# Editing an antibody against a bacterial nucleotidyl transferase domain

A tyrosine sits beside a leucine on one helix of the polymerase nucleotidyl transferase domain-containing protein from Rhodopseudomonas palustris, offering an antibody a broad ring to lean on. Here an antibody Fv directed at that surface was edited round by round, each variant being compared with the best design so far, the incumbent. Every structure, and every verdict on binding, was computed rather than measured.

Target sequence: MLSDPPAVVKPSDALAAHHDRLDAILATFGMTRPRLFGSVARGEDAPGSDLDLLVDAAPGTSLYDFARAEQALERVLGCRVEIVTAGLLAPDVAARIEADLVPLR

Starting antibody: VH: EVQLVESGGGVVQPGGSLRLSCVASGFTFSDYIMNWVRQAPGKGLEWVAFVFPGIGAKYYAESVRGRFTISRDDSKNTVFLQMDSLRPEDTAIYYCAKEGPAVTSSNLPRYFEHWGQGTLVTVSS VL: QSALTQPASVSGSPGQSITISCTGTTSDVGYYRFVSWYQQHPGKAPKAIIFDVSKRPSGISNRFSGSKFGNTASLTISGLQAEDEADYYCAARVGTRRALFGGGTKVTVL

In silico complex, binder last:
Amino acid sequence: MLSDPPAVVKPSDALAAHHDRLDAILATFGMTRPRLFGSVARGEDAPGSDLDLLVDAAPGTSLYDFARAEQALERVLGCRVEIVTAGLLAPDVAARIEADLVPLR
Amino acid sequence: EVQLVESGGGVVQPGGSLRLSCVASGFTFSDYIMNWVRQAPGKGLEWVAFVFPGIGAKYYAESVRGRFTISRDDSKNTVFLQMDSLRPEDTAIYYCAKEGPAVTSSNLPRYFEHWGQGTLVTVSS
Amino acid sequence: QSALTQPASVSGSPGQSITISCTGTTSDVGYYRFVSWYQQHPGKAPKAIIFDVSKRPSGISNRFSGSKFGNTASLTISGLQAEDEADYYCAARVGTRRALFGGGTKVTVL
Repeated sequence: MLSDPPAVVKPSDALAAHHDRLDAILATFGMTRPRLFGSVARGEDAPGSDLDLLVDAAPGTSLYDFARAEQALERVLGCRVEIVTAGLLAPDVAARIEADLVPLR
Repeated sequence: EVQLVESGGGVVQPGGSLRLSCVASGFTFSDYIMNWVRQAPGKGLEWVAFVFPGIGAKYYAESVRGRFTISRDDSKNTVFLQMDSLRPEDTAIYYCAKEGPAVTSSNLPRYFEHWGQGTLVTVSS
Repeated sequence: QSALTQPASVSGSPGQSITISCTGTTSDVGYYRFVSWYQQHPGKAPKAIIFDVSKRPSGISNRFSGSKFGNTASLTISGLQAEDEADYYCAARVGTRRALFGGGTKVTVL
């Protein structure tokens, strides 16, 4: 099984079709408050673009949990998903993303 | 003592295949992300692939995607690299590397914690 | 092309301090906290000496220190010794799923 499947859909279209399922899926991994950043948040996404999500994660959440959550969302959405928390990022990147955030709904 | 022992290297023609193995000991193998990293003669290090334990999510460098397959057998403490459609630029020493645990921690280190001694793959006609 | 930029070589005299730079982009060195450094002696496998920008694995001398500013990480070796003569590589993450290495720096002890 390939972990980085080629995306054939535009992430914003996939979100339009499936956004109601994402909170429940993320919650099973201890993740809440998904917010968009990157090309989808700017309205600039294309087929093959990543879906970039900033989340709050429960204490003790591991990179294994992030990988499992990403795979679970990818199965639903059909596009590559990257999930981060502010704590994983350099401070200046976290600040820049904060100004760019768009609520999932 | 952590030990990683690679094997399966050799000389192969372009378009050929090889399967590398890395047998691990000295730690609970099923808890750790395993990597392949390569080094062409006289050149620097290039990350090739890694695999998570358990369900085993797999990730690849673009230079090898579609040609190489990483896999693991946790019952045998072994990680594999199946290399198909080999090219001269795949000539390198291939290292097996263990990174930090994939299980619960809020501050997981992401680095290549332990390395094997490598196995040489030569792709030439 | 996708390698992080390091100087090809750095030299110093025993007892001095040297610094090796590792320059990437806002998508790798400047993006995550995950920057690491590796020492490789000739004919040997690499050995981790710094992770998470500035932390040392167990058994690594405090003569090795790391830092980062913007898109550039730095490895400093203080109290330079003959055994420090080796190749040094930085590494960073691109996304949560891929790693990049620098091109390597040969350290010569004069």

The prefixes H: and L: mark the antibody's heavy and light chains, each numbered sequentially, and unprefixed residues belong to the target. At the start, the heavy chain touched Ser62, Leu63, Tyr64 and Ala67. The light chain covered Gly87 through Ala90 and Val93, and reached the acidic Glu70, Glu74 and Glu82.

## Round 1: L:Thr96Tyr and L:Arg97Ile

According to the prediction, this CDR-L3 variant bound worse than the incumbent. L:Thr96 had only grazed the target, while L:Arg97 had formed salt bridges with Glu70 and Glu74 and a hydrogen bond to the Val81 backbone. Isoleucine can do neither, and tyrosine needs more room than threonine. The variant could not be placed reliably on the target, and neither edit can be blamed individually.

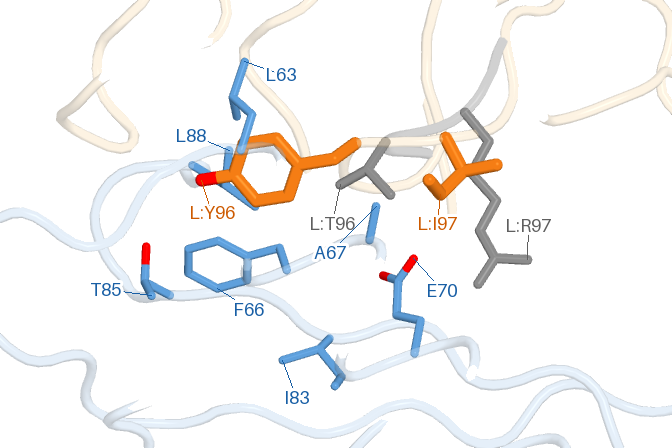
L:Thr96Tyr and L:Arg97Ile near Phe66, Glu70 and Ile83, with old side chains in gray, new ones in orange and target residues in blue. Each close-up shows one of several predicted models, with close polar atoms joined by dashes; a bond that most other predictions lack is treated as absent in the text.

## Round 2: H:Leu108Tyr

This edit left the predicted hold on the target about as it was. The CDR-H3 leucine had rested against Ser62 and Leu63, and the tyrosine rested against Leu63 alone. The larger ring found no new partners, and the starting design remained the incumbent.

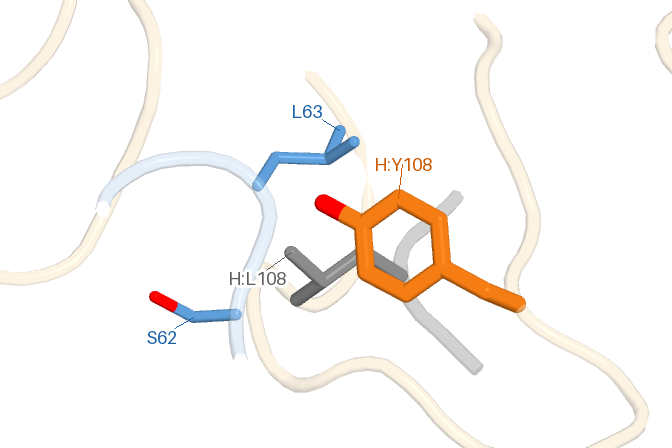
H:Leu108Tyr beside Ser62 and Leu63.

## Round 3: L:Tyr32Phe and L:Val53Asp

In silico, the variant's affinity was on par with the incumbent's. L:Tyr32 in CDR-L1 had hydrogen-bonded to Glu82 and leaned on Leu89, whereas phenylalanine, lacking the hydroxyl, just brushed Ala90. Position L:53 in CDR-L2 had no lasting contact either way.

The antibody shifted, giving up CDR-L1 backbone bonds to Leu88 and Ala90 while H:Ile55 met Tyr64 and H:Tyr59 bonded to Glu70. Gains and losses may have cancelled, and the pair was not kept.

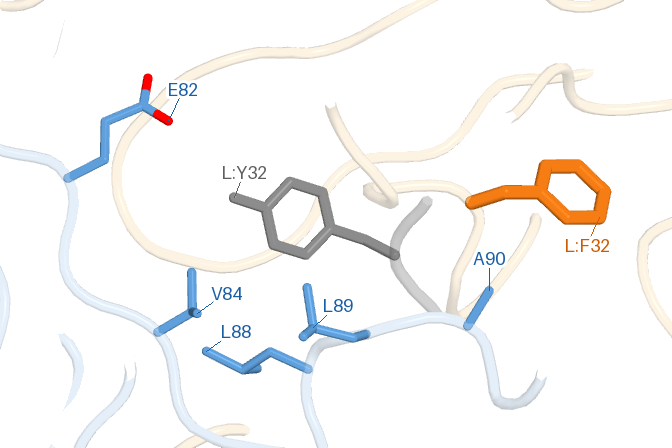
L:Tyr32Phe near Glu82, Leu89 and Ala90.

## Round 4: H:Thr104Arg

The prediction had this variant binding much like the incumbent. The CDR-H3 threonine had skimmed Gly60 and Ser62, and the arginine found no stable partner. H:Ile55 gained contact with Tyr64, but that brought no clear benefit, and the edit was set aside.

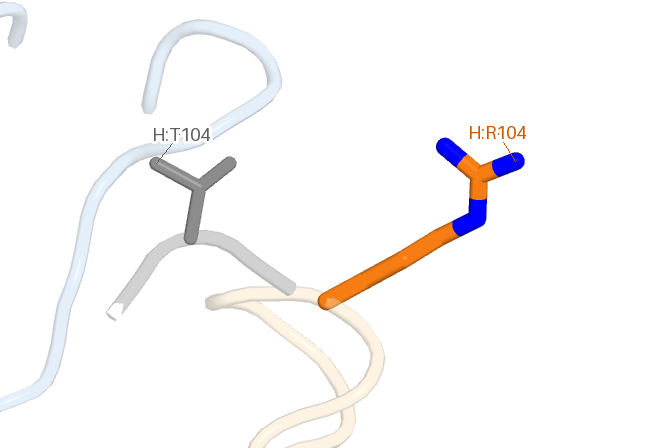
H:Thr104Arg, with the old binder laid onto the new pose and no target residue close enough to draw.

## Round 5: H:Ala102Lys

This edit tightened the modelled hold on the target. Neither the alanine nor the lysine at this CDR-H3 position touched the target consistently, so direct contacts do not explain the gain. Next door, however, H:Val103 now lay against Tyr64 and formed a backbone-to-backbone hydrogen bond with it, and H:Ile55 also met that tyrosine. The lysine may have favored a loop shape that presented the valine better. The variant became the incumbent.

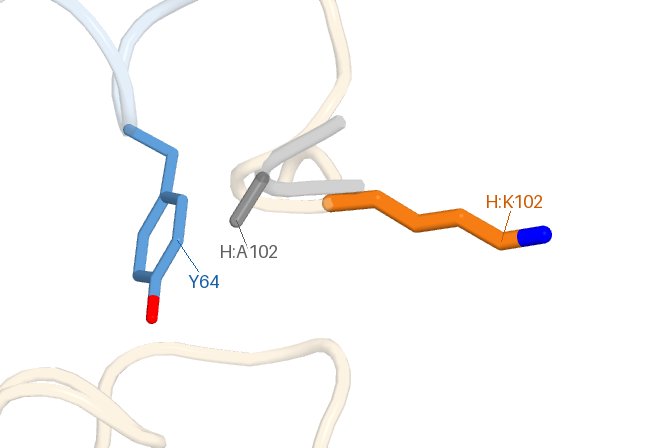
H:Ala102Lys shown with Tyr64.

## Round 6: H:Val103Tyr

Computed affinity fell far below the new incumbent's. The valine had engaged Tyr64 through both side chain and backbone, but the tyrosine variant yielded no trustworthy pose. A backbone hydrogen bond requires a close approach, which a long aromatic side chain may have obstructed. The valine stayed.

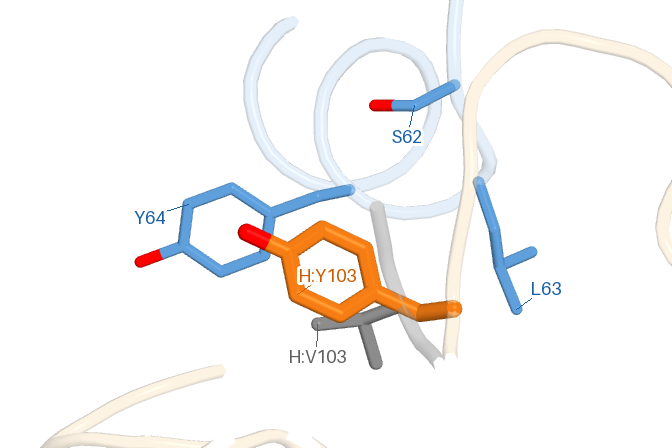
H:Val103Tyr laid onto the earlier design's pose, beside Ser62, Leu63 and Tyr64.

## Round 7: H:Phe52Tyr and H:Tyr59Ser

This CDR-H2 variant was predicted to bind far worse than the incumbent. H:Phe52 had covered Leu63, Tyr64 and Ala67, while H:Tyr59 had only glanced off Asp4 and Glu70. No dependable pose emerged for comparison. Pushing a hydroxyl into a largely nonpolar patch could be costly, but so could removing the ring at H:59, and this rejected pair cannot separate the two.

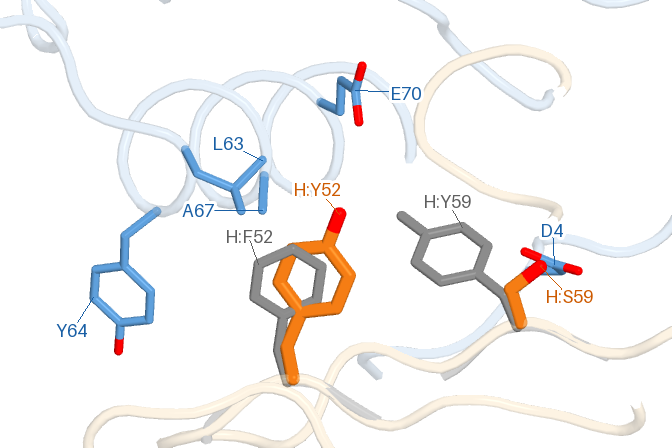
H:Phe52Tyr and H:Tyr59Ser laid onto the earlier design's pose, near Leu63, Tyr64, Ala67 and Glu70.

## Round 8: H:Leu108Tyr

Made this time alongside H:Lys102, the edit left the predicted grip tighter than the incumbent's. In this background the leucine had no regular contact with the target. The tyrosine reached Ser62, Leu63, Phe66 and Leu88, although H:Ser105 lost a backbone bond to Leu63.

A broad ring suits such a hydrophobic surface. Since the same edit was neutral in round 2, its value probably depended on how the loop sat after H:Ala102Lys. Both edits were carried forward.

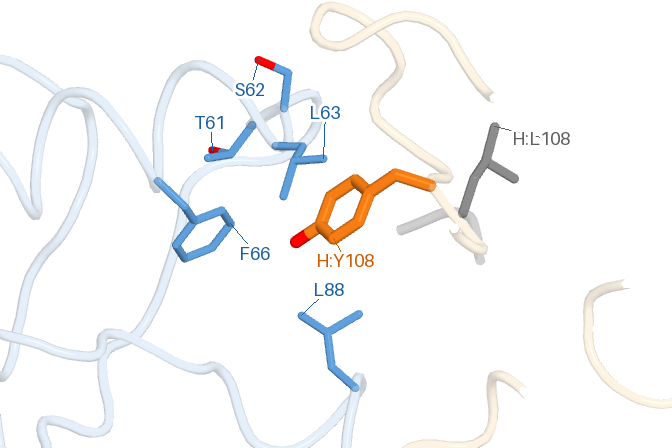
H:Leu108Tyr among Ser62, Leu63, Phe66 and Leu88.

## Round 9: H:Val103Leu

In silico, affinity declined steeply relative to the incumbent. By now the valine's backbone bonded to both Ser62 and Tyr64. Leucine still touched Tyr64 but made neither bond, and H:Ile55 lost its hold on Tyr64 and Ala67. New light-chain hydrogen bonds to Leu88 and Glu70 did not compensate.

Valine branches right beside the backbone and favors an extended chain, so its shape may have mattered more than its hydrophobicity. It was retained.

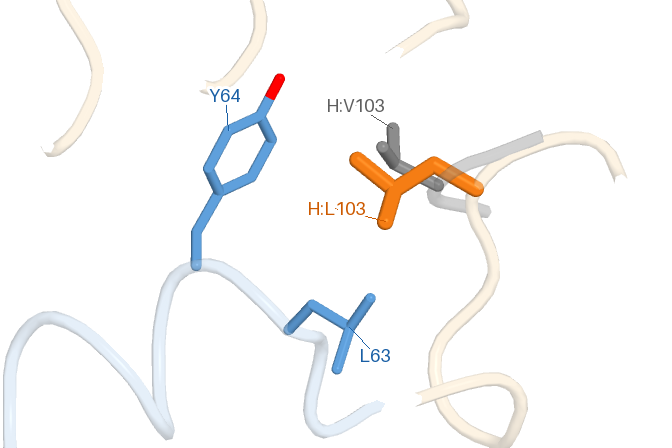
H:Val103Leu beside Leu63 and Tyr64, with the old binder laid onto the new pose.

## Round 10: H:Val103Phe

According to the prediction, this variant bound worse than the incumbent. Phenylalanine kept contact with Tyr64 but traded the backbone bonds to Ser62 and Tyr64 for a bond to Leu63. H:Ile55 lost its bond to Tyr64 and its contact with Ala67 and Gln71.

The penalty was smaller than leucine's, so bulk alone is a poor explanation, and retaining some backbone pairing may have softened the loss. The incumbent stood.

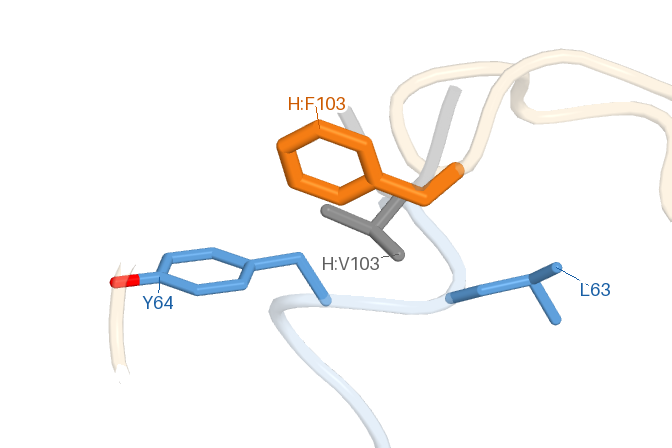
H:Val103Phe beside Leu63 and Tyr64.

## Round 11: H:Val103Pro and H:Ser105Thr

These edits left the modelled hold far looser than the incumbent's. Proline, which has no backbone NH to donate, touched Leu63 and lost the valine's ties to Ser62 and Tyr64. Where the serine had hardly met the target, threonine lay against Thr61 and bonded to its backbone. Meanwhile H:Ile55 left Tyr64 and H:Phe52 left Leu63.

The result fits the other replacements of H:Val103, though the threonine's share is unknown. Neither edit was kept.

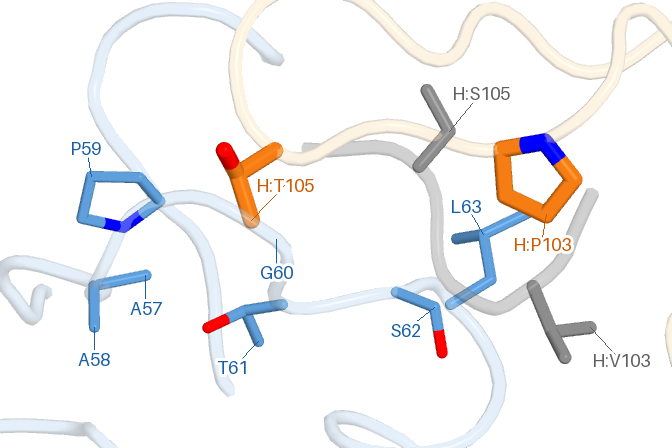
H:Val103Pro and H:Ser105Thr near Thr61, Ser62 and Leu63, with the old binder laid onto the new pose.

## Round 12: L:Gly95Asp

Computed affinity roughly matched the incumbent's. The CDR-L3 glycine had made only faint contact with Glu82. Aspartate brought a negative charge near Asp50, and L:Arg97 stopped resting on Arg80. Any repulsion apparently cost little, perhaps because water screened it, but nothing favored keeping the edit.

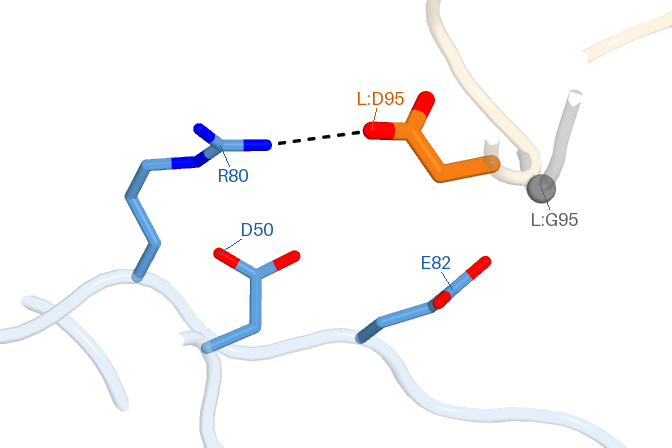
L:Gly95Asp near Asp50, Arg80 and Glu82.

## Round 13: L:Arg97Trp

The variant was predicted to bind about as well as the incumbent. Arginine had paired with Glu70 and Glu74 and bonded to the Val81 backbone, while sitting near the like-charged Arg80. Tryptophan instead lay against Leu63, Phe66 and Ala67 and hydrogen-bonded to Glu70.

Nonpolar burial seems to have substituted for charge pairing, so losing the salt bridges need not explain round 1 by itself. The arginine stayed.

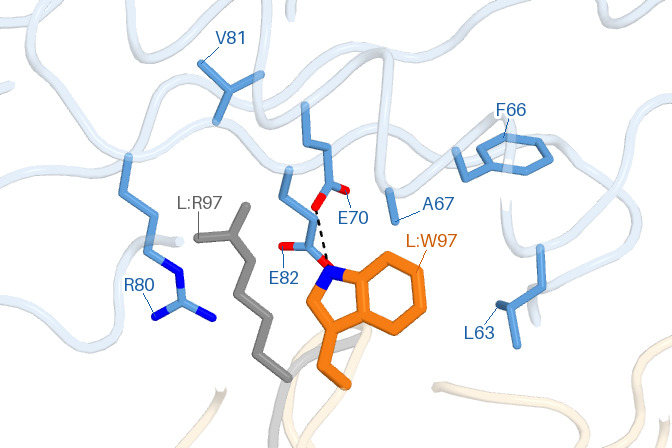
L:Arg97Trp near Leu63, Phe66, Ala67, Glu70 and Arg80.

## Round 14: H:Pro53Val

This edit left the expected hold essentially unchanged. The CDR-H2 proline had just grazed Tyr64, and valine made fuller contact with it. Nearby, though, H:Ile55 lost its backbone bond to Tyr64 and its contact with Arg68. One interaction may simply have been exchanged for another, and the proline was retained.

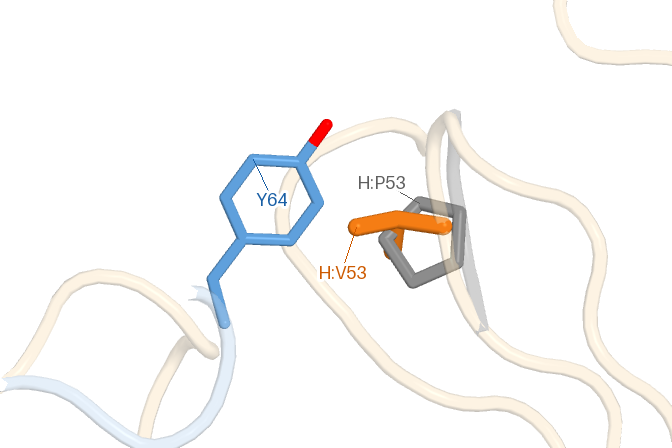
H:Pro53Val beside Tyr64.

## Round 15: H:Phe52Ser

In silico, affinity dropped far below the incumbent's, and the variant had no reliable pose. A small polar serine cannot span Leu63, Tyr64 and Ala67 as the phenylalanine had. Because this edit came alone, it isolates the importance of H:Phe52, most plausibly as a nonpolar cover for that helix. The incumbent was unchanged.

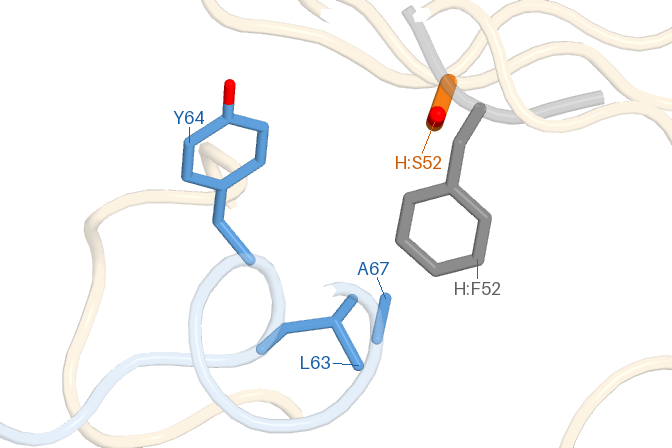
H:Phe52Ser near Leu63, Tyr64 and Ala67.

## Round 16: H:Thr104Arg and L:Arg33Ala

According to the prediction, this variant bound better than the incumbent, which it replaced. H:Thr104 had scarcely reached Ser62, whereas the arginine lay against Tyr64, a ring well suited to its long chain and flat, charged tip. In CDR-L1, L:Arg33 had by now been only skimming Gly87 and Leu88, and the compact alanine settled against Ala90.

Elsewhere, H:Pro101 met Leu63, and H:Tyr108 added contact with Thr85 and a hydrogen bond to the Thr61 backbone. L:Tyr31 let go of Leu89 and Ala90, and L:Tyr32 of Leu88. H:Thr104Arg alone had been neutral in round 4, but on a different background, so neither edit can take sole credit.

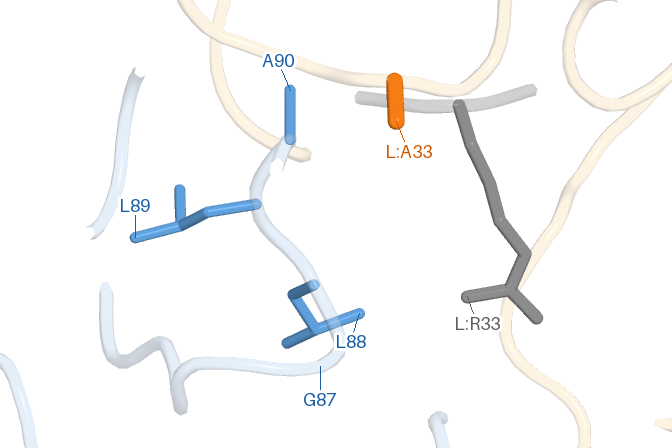
L:Arg33Ala beside Gly87, Leu88, Leu89 and Ala90.

## The resulting design

The best design overall carried H:Ala102Lys, H:Thr104Arg, H:Leu108Tyr and L:Arg33Ala. It was predicted to bind far better than the starting antibody, with a confidently modelled interface.

Final antibody: VH: EVQLVESGGGVVQPGGSLRLSCVASGFTFSDYIMNWVRQAPGKGLEWVAFVFPGIGAKYYAESVRGRFTISRDDSKNTVFLQMDSLRPEDTAIYYCAKEGPKVRSSNYPRYFEHWGQGTLVTVSS VL: QSALTQPASVSGSPGQSITISCTGTTSDVGYYAFVSWYQQHPGKAPKAIIFDVSKRPSGISNRFSGSKFGNTASLTISGLQAEDEADYYCAARVGTRRALFGGGTKVTVL

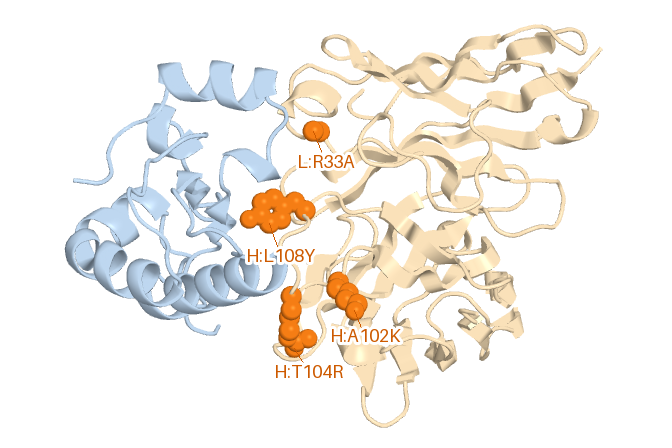
The final complex, with the target in pale blue, the binder in pale orange and side chains that differ from the start as orange spheres.

## What this target wants

The predictions favor a binder centered on Leu63, Tyr64 and Ala67. That means a nonpolar ring at H:52, isoleucine at H:55 lying along the helix, and valine at H:103, whose backbone bonds to the stretch from Ser62 to Tyr64. They also favor lysine at H:102, apparently for an indirect effect, and with it tyrosine at H:108, reaching across Leu63, Phe66 and Leu88. Arginine at H:104 and alanine at L:33 are supported as a pair.

The light chain appears more forgiving. It covers Leu88, Ala90 and Val93, and L:97 can hold either an arginine for the acidic residues or a tryptophan for the nearby nonpolar ones.

The predictions argue against serine at H:52, against swapping H:Val103 for leucine or an aromatic residue, and against the combinations tried in rounds 1, 7 and 11. Above all, they discourage trading the CDR-H3 backbone bonds around Tyr64 for extra contacts elsewhere.